Interviewer: The target is an Hpt domain protein from Shimia.

Target sequence: MTTHDFQSSLIALKRRFLAGLPERAAEIASLTGALSKSGPCPLQLRQLHLASHKLAGISATYGLAQLGEVARHTETCLEACLTQAPTDQYLRKVLQTADLLRQELNRVIYTDSFAQMP

Starting minibinder sequence: SIFREVLELLERAAYNSRDHPKAFQEIVAEHYELSKEAEKEKDKKRKKKLKKQMKALLKLLVLLDDYMGYGEGDGSPDKFYKKAKKIVKAAQ

This is the structural model for those sequences.
Amino acid sequence: MTTHDFQSSLIALKRRFLAGLPERAAEIASLTGALSKSGPCPLQLRQLHLASHKLAGISATYGLAQLGEVARHTETCLEACLTQAPTDQYLRKVLQTADLLRQELNRVIYTDSFAQMP
Amino acid sequence: SIFREVLELLERAAYNSRDHPKAFQEIVAEHYELSKEAEKEKDKKRKKKLKKQMKALLKLLVLLDDYMGYGEGDGSPDKFYKKAKKIVKAAQ
């Protein structure tokens, strides 16, 4: 195995992550929408927290600093919701933060699909 | 063992997203160091061993990326770390 082969593998891993972002954005939109309609559901809050947690780690790994920062902020806001039901006001703040994460995901998706064109 | 620090970082990364970049960076750094050793190595048996370890490091990167993505199975940290240890054991 050469250094060139390993670098090609790293590039492929990043491309796979970027290709998966539409599904992650859809997941966040779905969870945010459900929480907005039905109020604080512990399972959905935990699922949104896990999605944010993974994005924060993966984004930082691949040098997507803004996406990683927004994901980490969303993760942090959700941590308070995991042990105690949020107030309606706090839930609205959390959902607004998660929507900013969805917007940043879409920005990266748009930028990436444009950059990958020949 | 070259894998001891990598495994420690992977175990931490299973439970803390902030440790994912550090685990990733350590695997890349170890792969680079092994590639330099393999390039200089004259003994075919030792060179083959080094390349086997380099392939294991790549498998660990793929495993880490899979865990951070869809996660294998239910995205369990325990399953992730068990698979990491299995990859390392096969390469030693």

Designer: The structures and binding effects described here, however plausible, are computed predictions rather than measurements.

Interviewer: The first trial combines Phe24Met, Leu58Gly, Val62Ala and Gly75Asn in the binder. Gain, loss or no change?

Designer: A large predicted loss. In the parent sequence, Phe24 rests against target Leu10, Thr61 and Tyr62, and Leu58 against target Met1, Phe6 and Ser9. Binder Val62 only grazes the target, and loop residue Gly75 has no lasting contact. The variant has no reliable bound structure. Removing hydrophobic bulk from two patches is a likely cause, though no single mutation can be blamed.

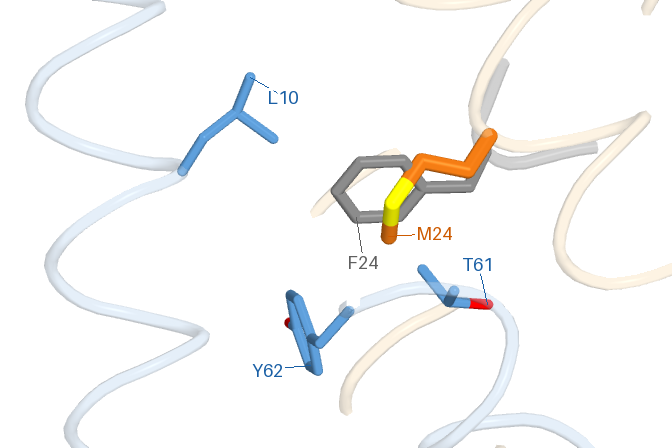
Phe24Met beside target Leu10, Thr61 and Tyr62, with the old side chain gray, the new one orange and the target's residues blue. Throughout, dashed lines are the polar contacts of just the one model drawn; the text counts only contacts that most of the models share.

Interviewer: Does Arg18Ser give the target a stronger partner than the parent sequence?

Designer: No, a weaker one is predicted. Arg18, on the binder's second helix, lies near target Arg72, so removing its positive charge might seem helpful. Yet the serine variant cannot be placed with confidence, and the contacts do not explain why. Arginine stays.

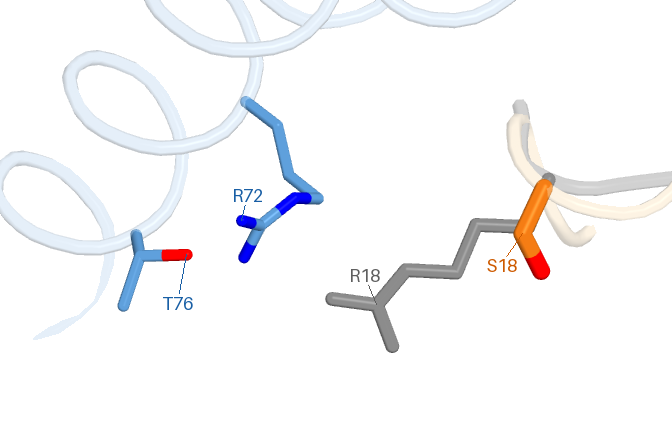
Arg18Ser with target Arg72 and Thr76.

Interviewer: In what direction, if any, would Tyr15Asn, Arg18Ser, Phe24Glu and Val62Ala together move binding?

Designer: Sharply downward in the prediction, leaving no dependable complex. Binder Tyr15, on the first helix, has no consistent contact, and Val62 has very little. Arg18Ser is already unfavorable alone, and Phe24Glu puts a charge where a ring meets target Leu10, Thr61 and Tyr62. Both may contribute.

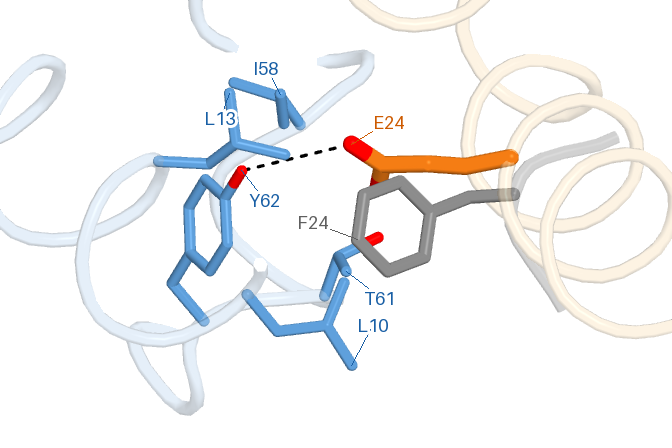
Phe24Glu with target Leu10, Leu13, Ile58, Thr61 and Tyr62.

Interviewer: Does Phe24Asp alone disrupt the binder's association with the target?

Designer: Yes, predicted association is severely disrupted, and no convincing bound arrangement remains. Aspartate is too short to replace the ring's packing, and its charge is costly to bury. Every replacement so far fits the idea that this patch favors a large, nonpolar aromatic side chain. The parent sequence is unchanged.

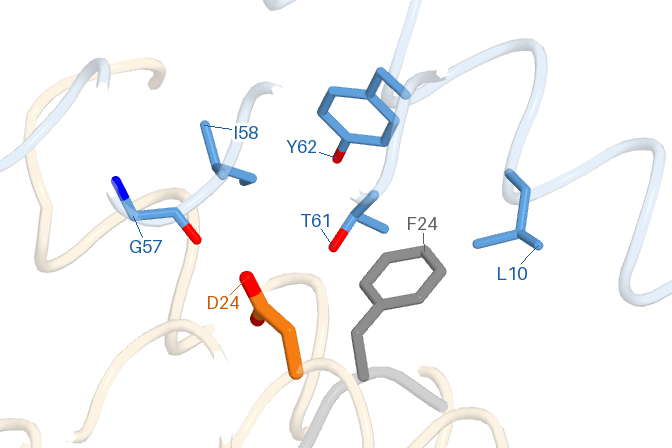
Phe24Asp with target Leu10, Gly57, Ile58, Thr61 and Tyr62.

Interviewer: Is Leu58Met predicted to strengthen or weaken binding?

Designer: It is predicted to weaken it, so it is dropped. Leu58, on the binder's third helix, lies against target Met1, Phe6 and Ser9, whereas the variant's placement is uncertain. Methionine is also hydrophobic but longer and more flexible, which suggests that shape matters here.

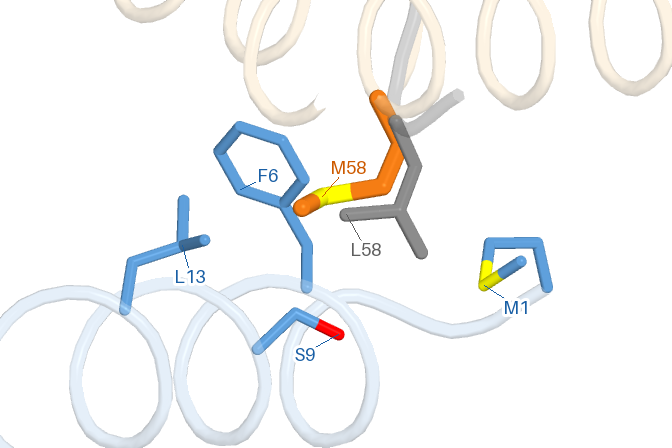
Leu58Met with target Met1, Phe6, Ser9 and Leu13.

Interviewer: Pick the word for binding with His31Phe and Leu58His together: stronger or weaker?

Designer: Much stronger, as modelled. On the binder's second helix, His31 touches only target Phe6, while Phe31 also reaches Met1 and Thr3. Binder His58 keeps leucine's contacts and adds a hydrogen bond to target Ser9, which leucine's side chain cannot make. Binder Tyr32 gains contact with target Thr3 and Phe6, and binder Leu61 with target Leu10, although a backbone hydrogen bond to target Arg24 disappears. Fuller packing around target Phe6 plausibly helps. The pair shares the credit and enters the parent sequence.

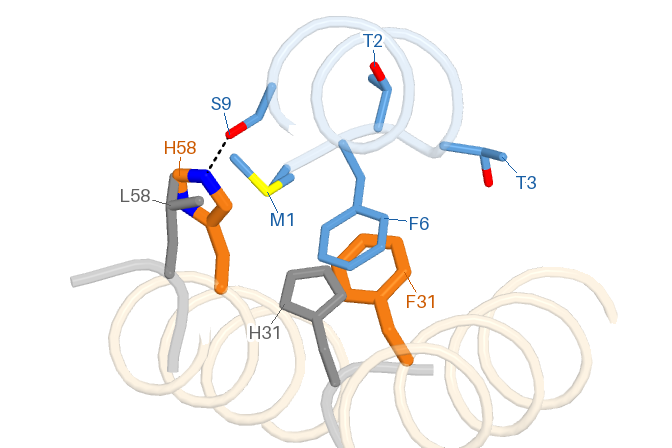
Leu58His and His31Phe with target Met1, Thr2, Thr3, Phe6 and Ser9.

Interviewer: Gain, loss or no change from Glu72Asp?

Designer: Essentially no predicted change. Neither acid holds a lasting target contact from this spot on the third helix, so shortening the side chain while keeping its charge probably matters little. The parent sequence keeps glutamate.

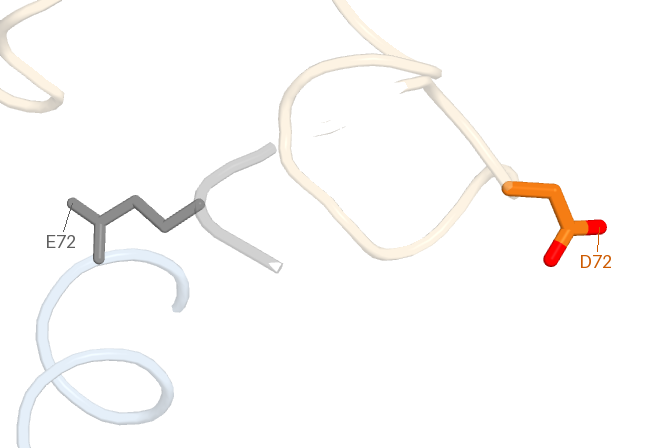
Glu72Asp, with the old binder laid onto the new pose and no target residue near enough to draw.

Interviewer: Do Pro21Asp, His58Lys, Asp65Gly and Tyr70His give the target a stronger partner?

Designer: No, a roughly equivalent one is predicted. Binder position 21 trades packing against target Ala60 and Thr61 for a hydrogen bond to Thr61. Lysine at 58 retains only target Phe6, and glycine at 65 gives up packing with target Leu13 and a hydrogen bond to Tyr62. Meanwhile, binder His70 meets target Arg16, and binder Phe24 reaches target Leu13. Gains and losses may cancel, and the set is not kept.

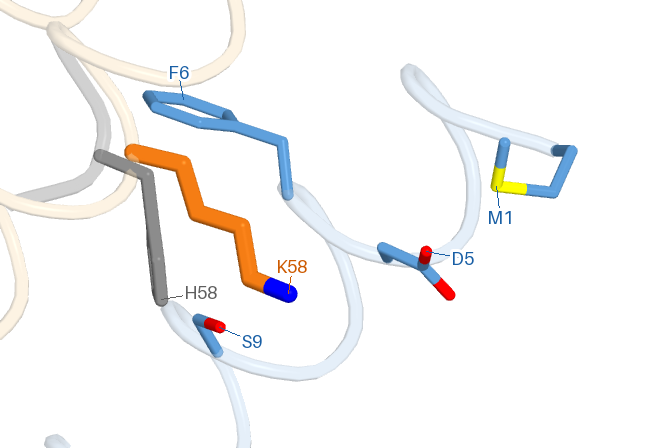
His58Lys with target Met1, Asp5, Phe6 and Ser9.

Interviewer: Which way, if any, would Phe31His, Leu61Gln, Met68Ser and Glu72Gln move binding?

Designer: Far downward, by prediction, with no trustworthy complex. Three nonpolar binder residues turn polar: Phe31 beside target Met1, Thr3 and Phe6; Leu61 beside target Phe6, Leu10 and Leu13; and Met68 beside target Thr61. Binder Glu72 has no regular contact to lose. Lost hydrophobic packing is the likely cause, though the individual effects cannot be separated.

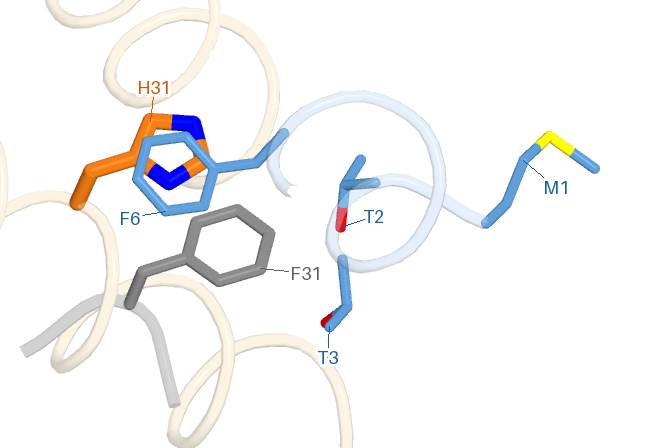
Phe31His with target Met1, Thr2, Thr3 and Phe6.

Interviewer: Does Phe31Leu disrupt association?

Designer: Yes, computed association suffers greatly. Leucine still touches target Phe6 but misses Met1 and Thr3. Binder His58 and Leu61 also lose target Phe6, although the backbone of binder Gly69 regains its hydrogen bond to target Arg24. Hydrophobicity alone seems insufficient, and the broad ring may help its neighbors stay in register.

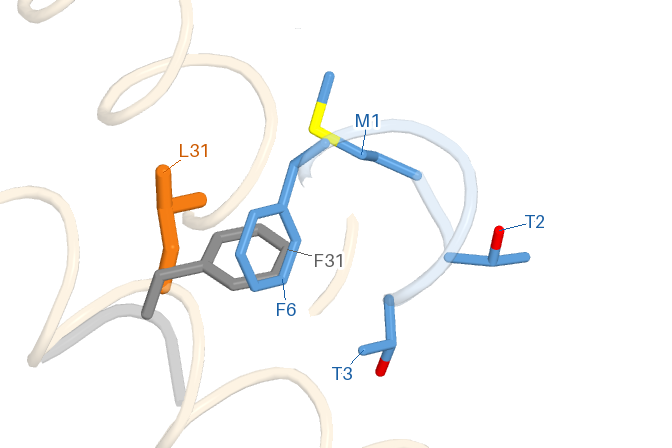
Phe31Leu with target Met1, Thr2, Thr3 and Phe6.

Interviewer: Is Phe31His with Val62Ile predicted to strengthen or weaken binding?

Designer: It is predicted to weaken it. Histidine keeps only target Phe6, and binder Tyr32 loses target Thr3 and Phe6. Binder Ile62 merely brushes target Ser9, where valine has no stable contact. The smaller, more polar ring is the likelier cause, though it is not isolated. The parent sequence retains Phe31.

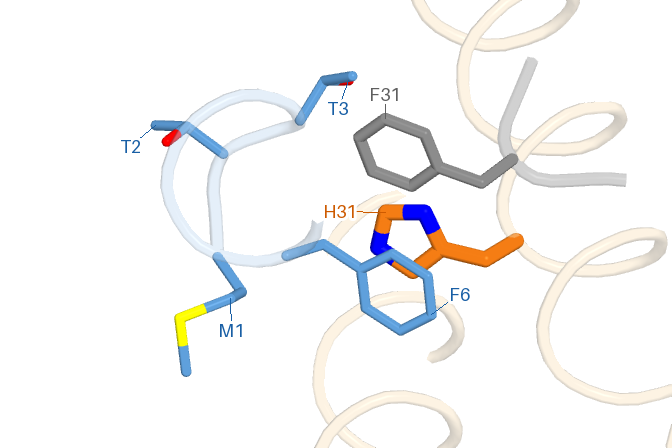
Phe31His beside target Met1, Thr2, Thr3 and Phe6.

Interviewer: Which word fits binding with Gly69Glu: stronger or weaker?

Designer: Stronger, in the prediction. Gly69, on the binder's third helix, only skims target Lys54 and Ile58, while glutamate lies against target Phe17 and Ile58. Its methylene groups can pack against nonpolar neighbors despite the charged tip, so the benefit may come from filling space. Glu69 joins the parent sequence.

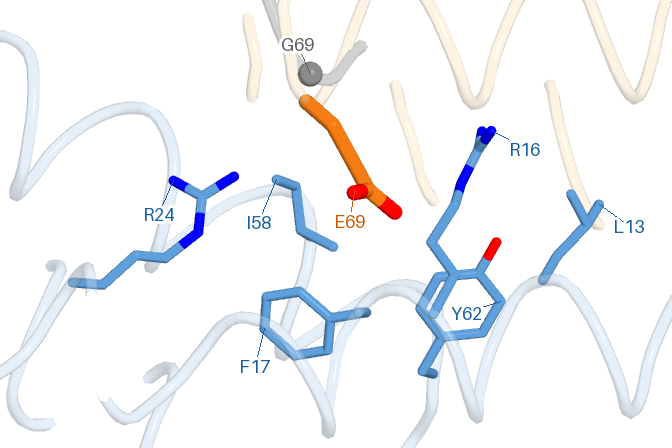
Gly69Glu with target Leu13, Arg16, Phe17, Arg24, Ile58 and Tyr62.

Interviewer: Gain, loss or no change from Tyr32Glu with Asp65Lys?

Designer: A large predicted loss. Glutamate at 32 abandons tyrosine's contacts with target Thr3 and Phe6. Lysine at 65 still touches target Leu13, but loses the hydrogen bond to target Tyr62 and replaces a salt bridge to target Arg16 with a nearby like charge. Binder Asp66 loses its bridge to that arginine too. Lost packing and repulsion may both contribute, and neither mutation is kept.

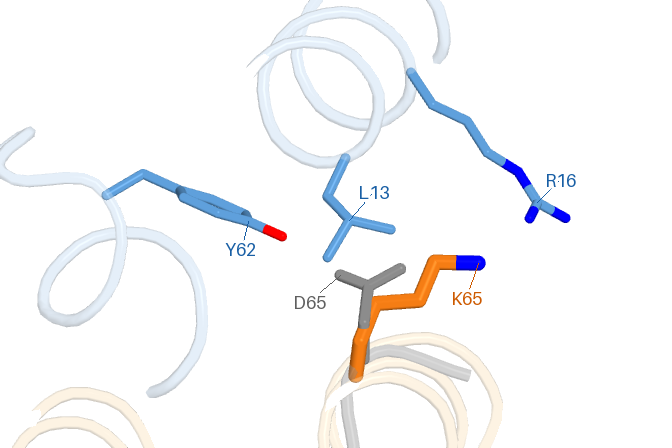
Asp65Lys with target Leu13, Arg16 and Tyr62.

Interviewer: Does Asp65Gly alone give the target a stronger partner than the parent sequence?

Designer: Yes, a stronger one is predicted. Aspartate's packing, salt bridge and hydrogen bond give way to a backbone hydrogen bond with target Arg16. Binder Phe24, His58 and Met68 gain contacts with target Leu13, Asp5 and Tyr62, respectively, while binder Phe31 loses target Met1. A smaller residue may let the surfaces settle together. Its earlier appearance in a neutral trial involves three other mutations and a different parent sequence. Gly65 is carried forward.

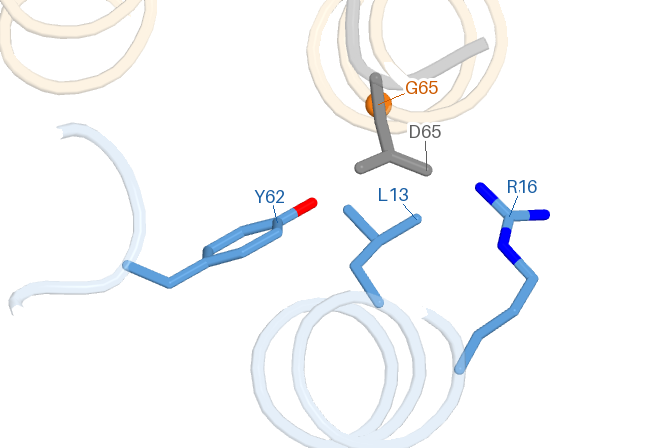
Asp65Gly with target Leu13, Arg16 and Tyr62.

Interviewer: In what direction, if any, would Val62Ile alone move binding?

Designer: Predicted binding stays about where it is. Both side chains just graze target Ser9 from the third helix, so the extra carbon apparently finds little to do. Binder Glu72 loses a contact with target Leu50 at no evident cost. The parent sequence stands.

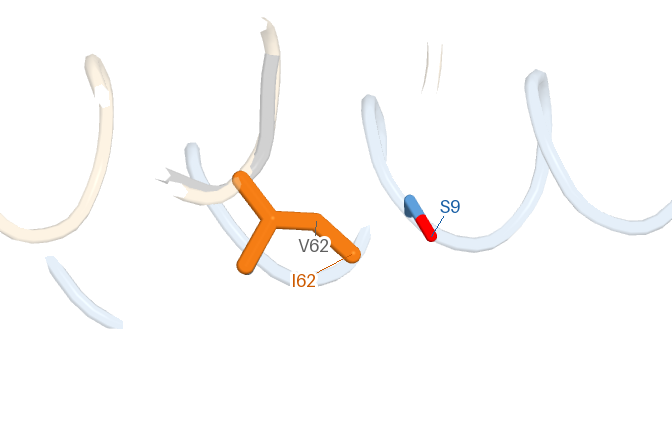
Val62Ile with target Ser9.

Interviewer: Do His20Tyr, Val62Ile, Tyr70Phe and Glu72Asp together disrupt association?

Designer: No, predicted association is promoted, and all four are kept. His20, on the binder's second helix, hardly reaches the target, while tyrosine hydrogen bonds to target Lys54 and lies against Gly57 and Ile58. Binder Phe70 preserves packing with target Arg16, Ile62 still skims target Ser9, and Asp72 gives up contacts with target Leu50 and Lys54. Hydrogen bonds involving backbone atoms also appear from binder Ser17, Tyr67 and Glu69 to target His53, Lys54 and Phe17, respectively. Tyrosine's longer reach is an appealing explanation, but no variant isolates it.

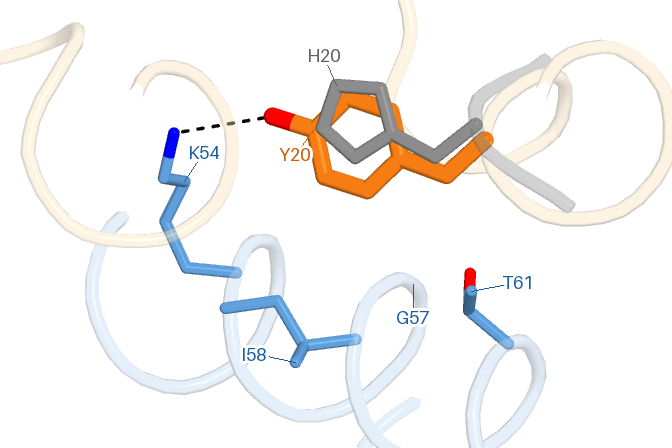
His20Tyr with target Lys54, Gly57, Ile58 and Thr61.

Interviewer: Is Gly65Ala predicted to strengthen or weaken binding?

Designer: Neither; predicted binding is about the same. Alanine keeps the backbone hydrogen bond to target Arg16 and touches target Leu13, which gains binder Ile62 as a neighbor but loses binder Phe24. Binder Glu69 exchanges its hydrogen bond to target Phe17 for a salt bridge with target Arg16. A methyl group appears to fit without net benefit, so glycine stays.

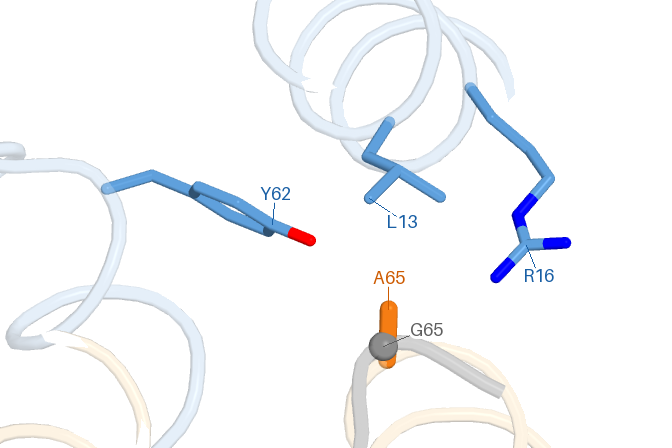
Gly65Ala with target Leu13, Arg16 and Tyr62.

Interviewer: Which design is best overall?

Designer: The one carrying His20Tyr, His31Phe, Leu58His, Val62Ile, Asp65Gly, Gly69Glu, Tyr70Phe and Glu72Asp. Its predicted binding is far better than the starting design's, and its interface is confidently modelled.

Final sequence: SIFREVLELLERAAYNSRDYPKAFQEIVAEFYELSKEAEKEKDKKRKKKLKKQMKALHKLLILLGDYMEFGDGDGSPDKFYKKAKKIVKAAQ

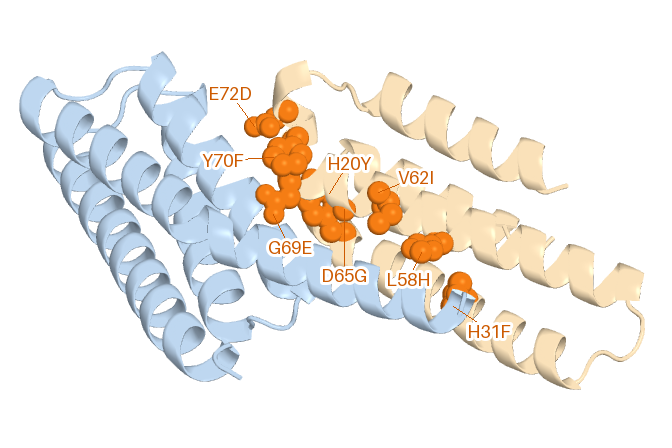
The whole final complex, with the target pale blue, the binder pale orange and the side chains that differ from the start as orange spheres.

Interviewer: What does this target want from a binder?

Designer: The predictions favor aromatic rings along the binder's second helix. The clearest cases are Phe24, against target Leu10, Leu13, Thr61 and Tyr62, and Phe31, against target Thr2, Thr3 and Phe6. With support only from combined mutations, they also favor binder Tyr32 and Leu61 around target Phe6, His58 bonding to target Ser9, and Tyr20 reaching target Lys54.

On the third helix, they favor glycine or alanine at 65 and glutamate at 69, which in the final complex lies against target Phe17 and forms a salt bridge with target Arg24. Binder Asp66 pairs with target Arg16, and binder Met68 supplies nonpolar contact with target Ile58, Thr61 and Tyr62. Binder positions 62 and 72 tolerate conservative swaps.

The predictions argue against an acid at binder position 24, leucine and probably histidine at 31, methionine at 58, serine at 18, and probably a positive charge at 65 beside target Arg16.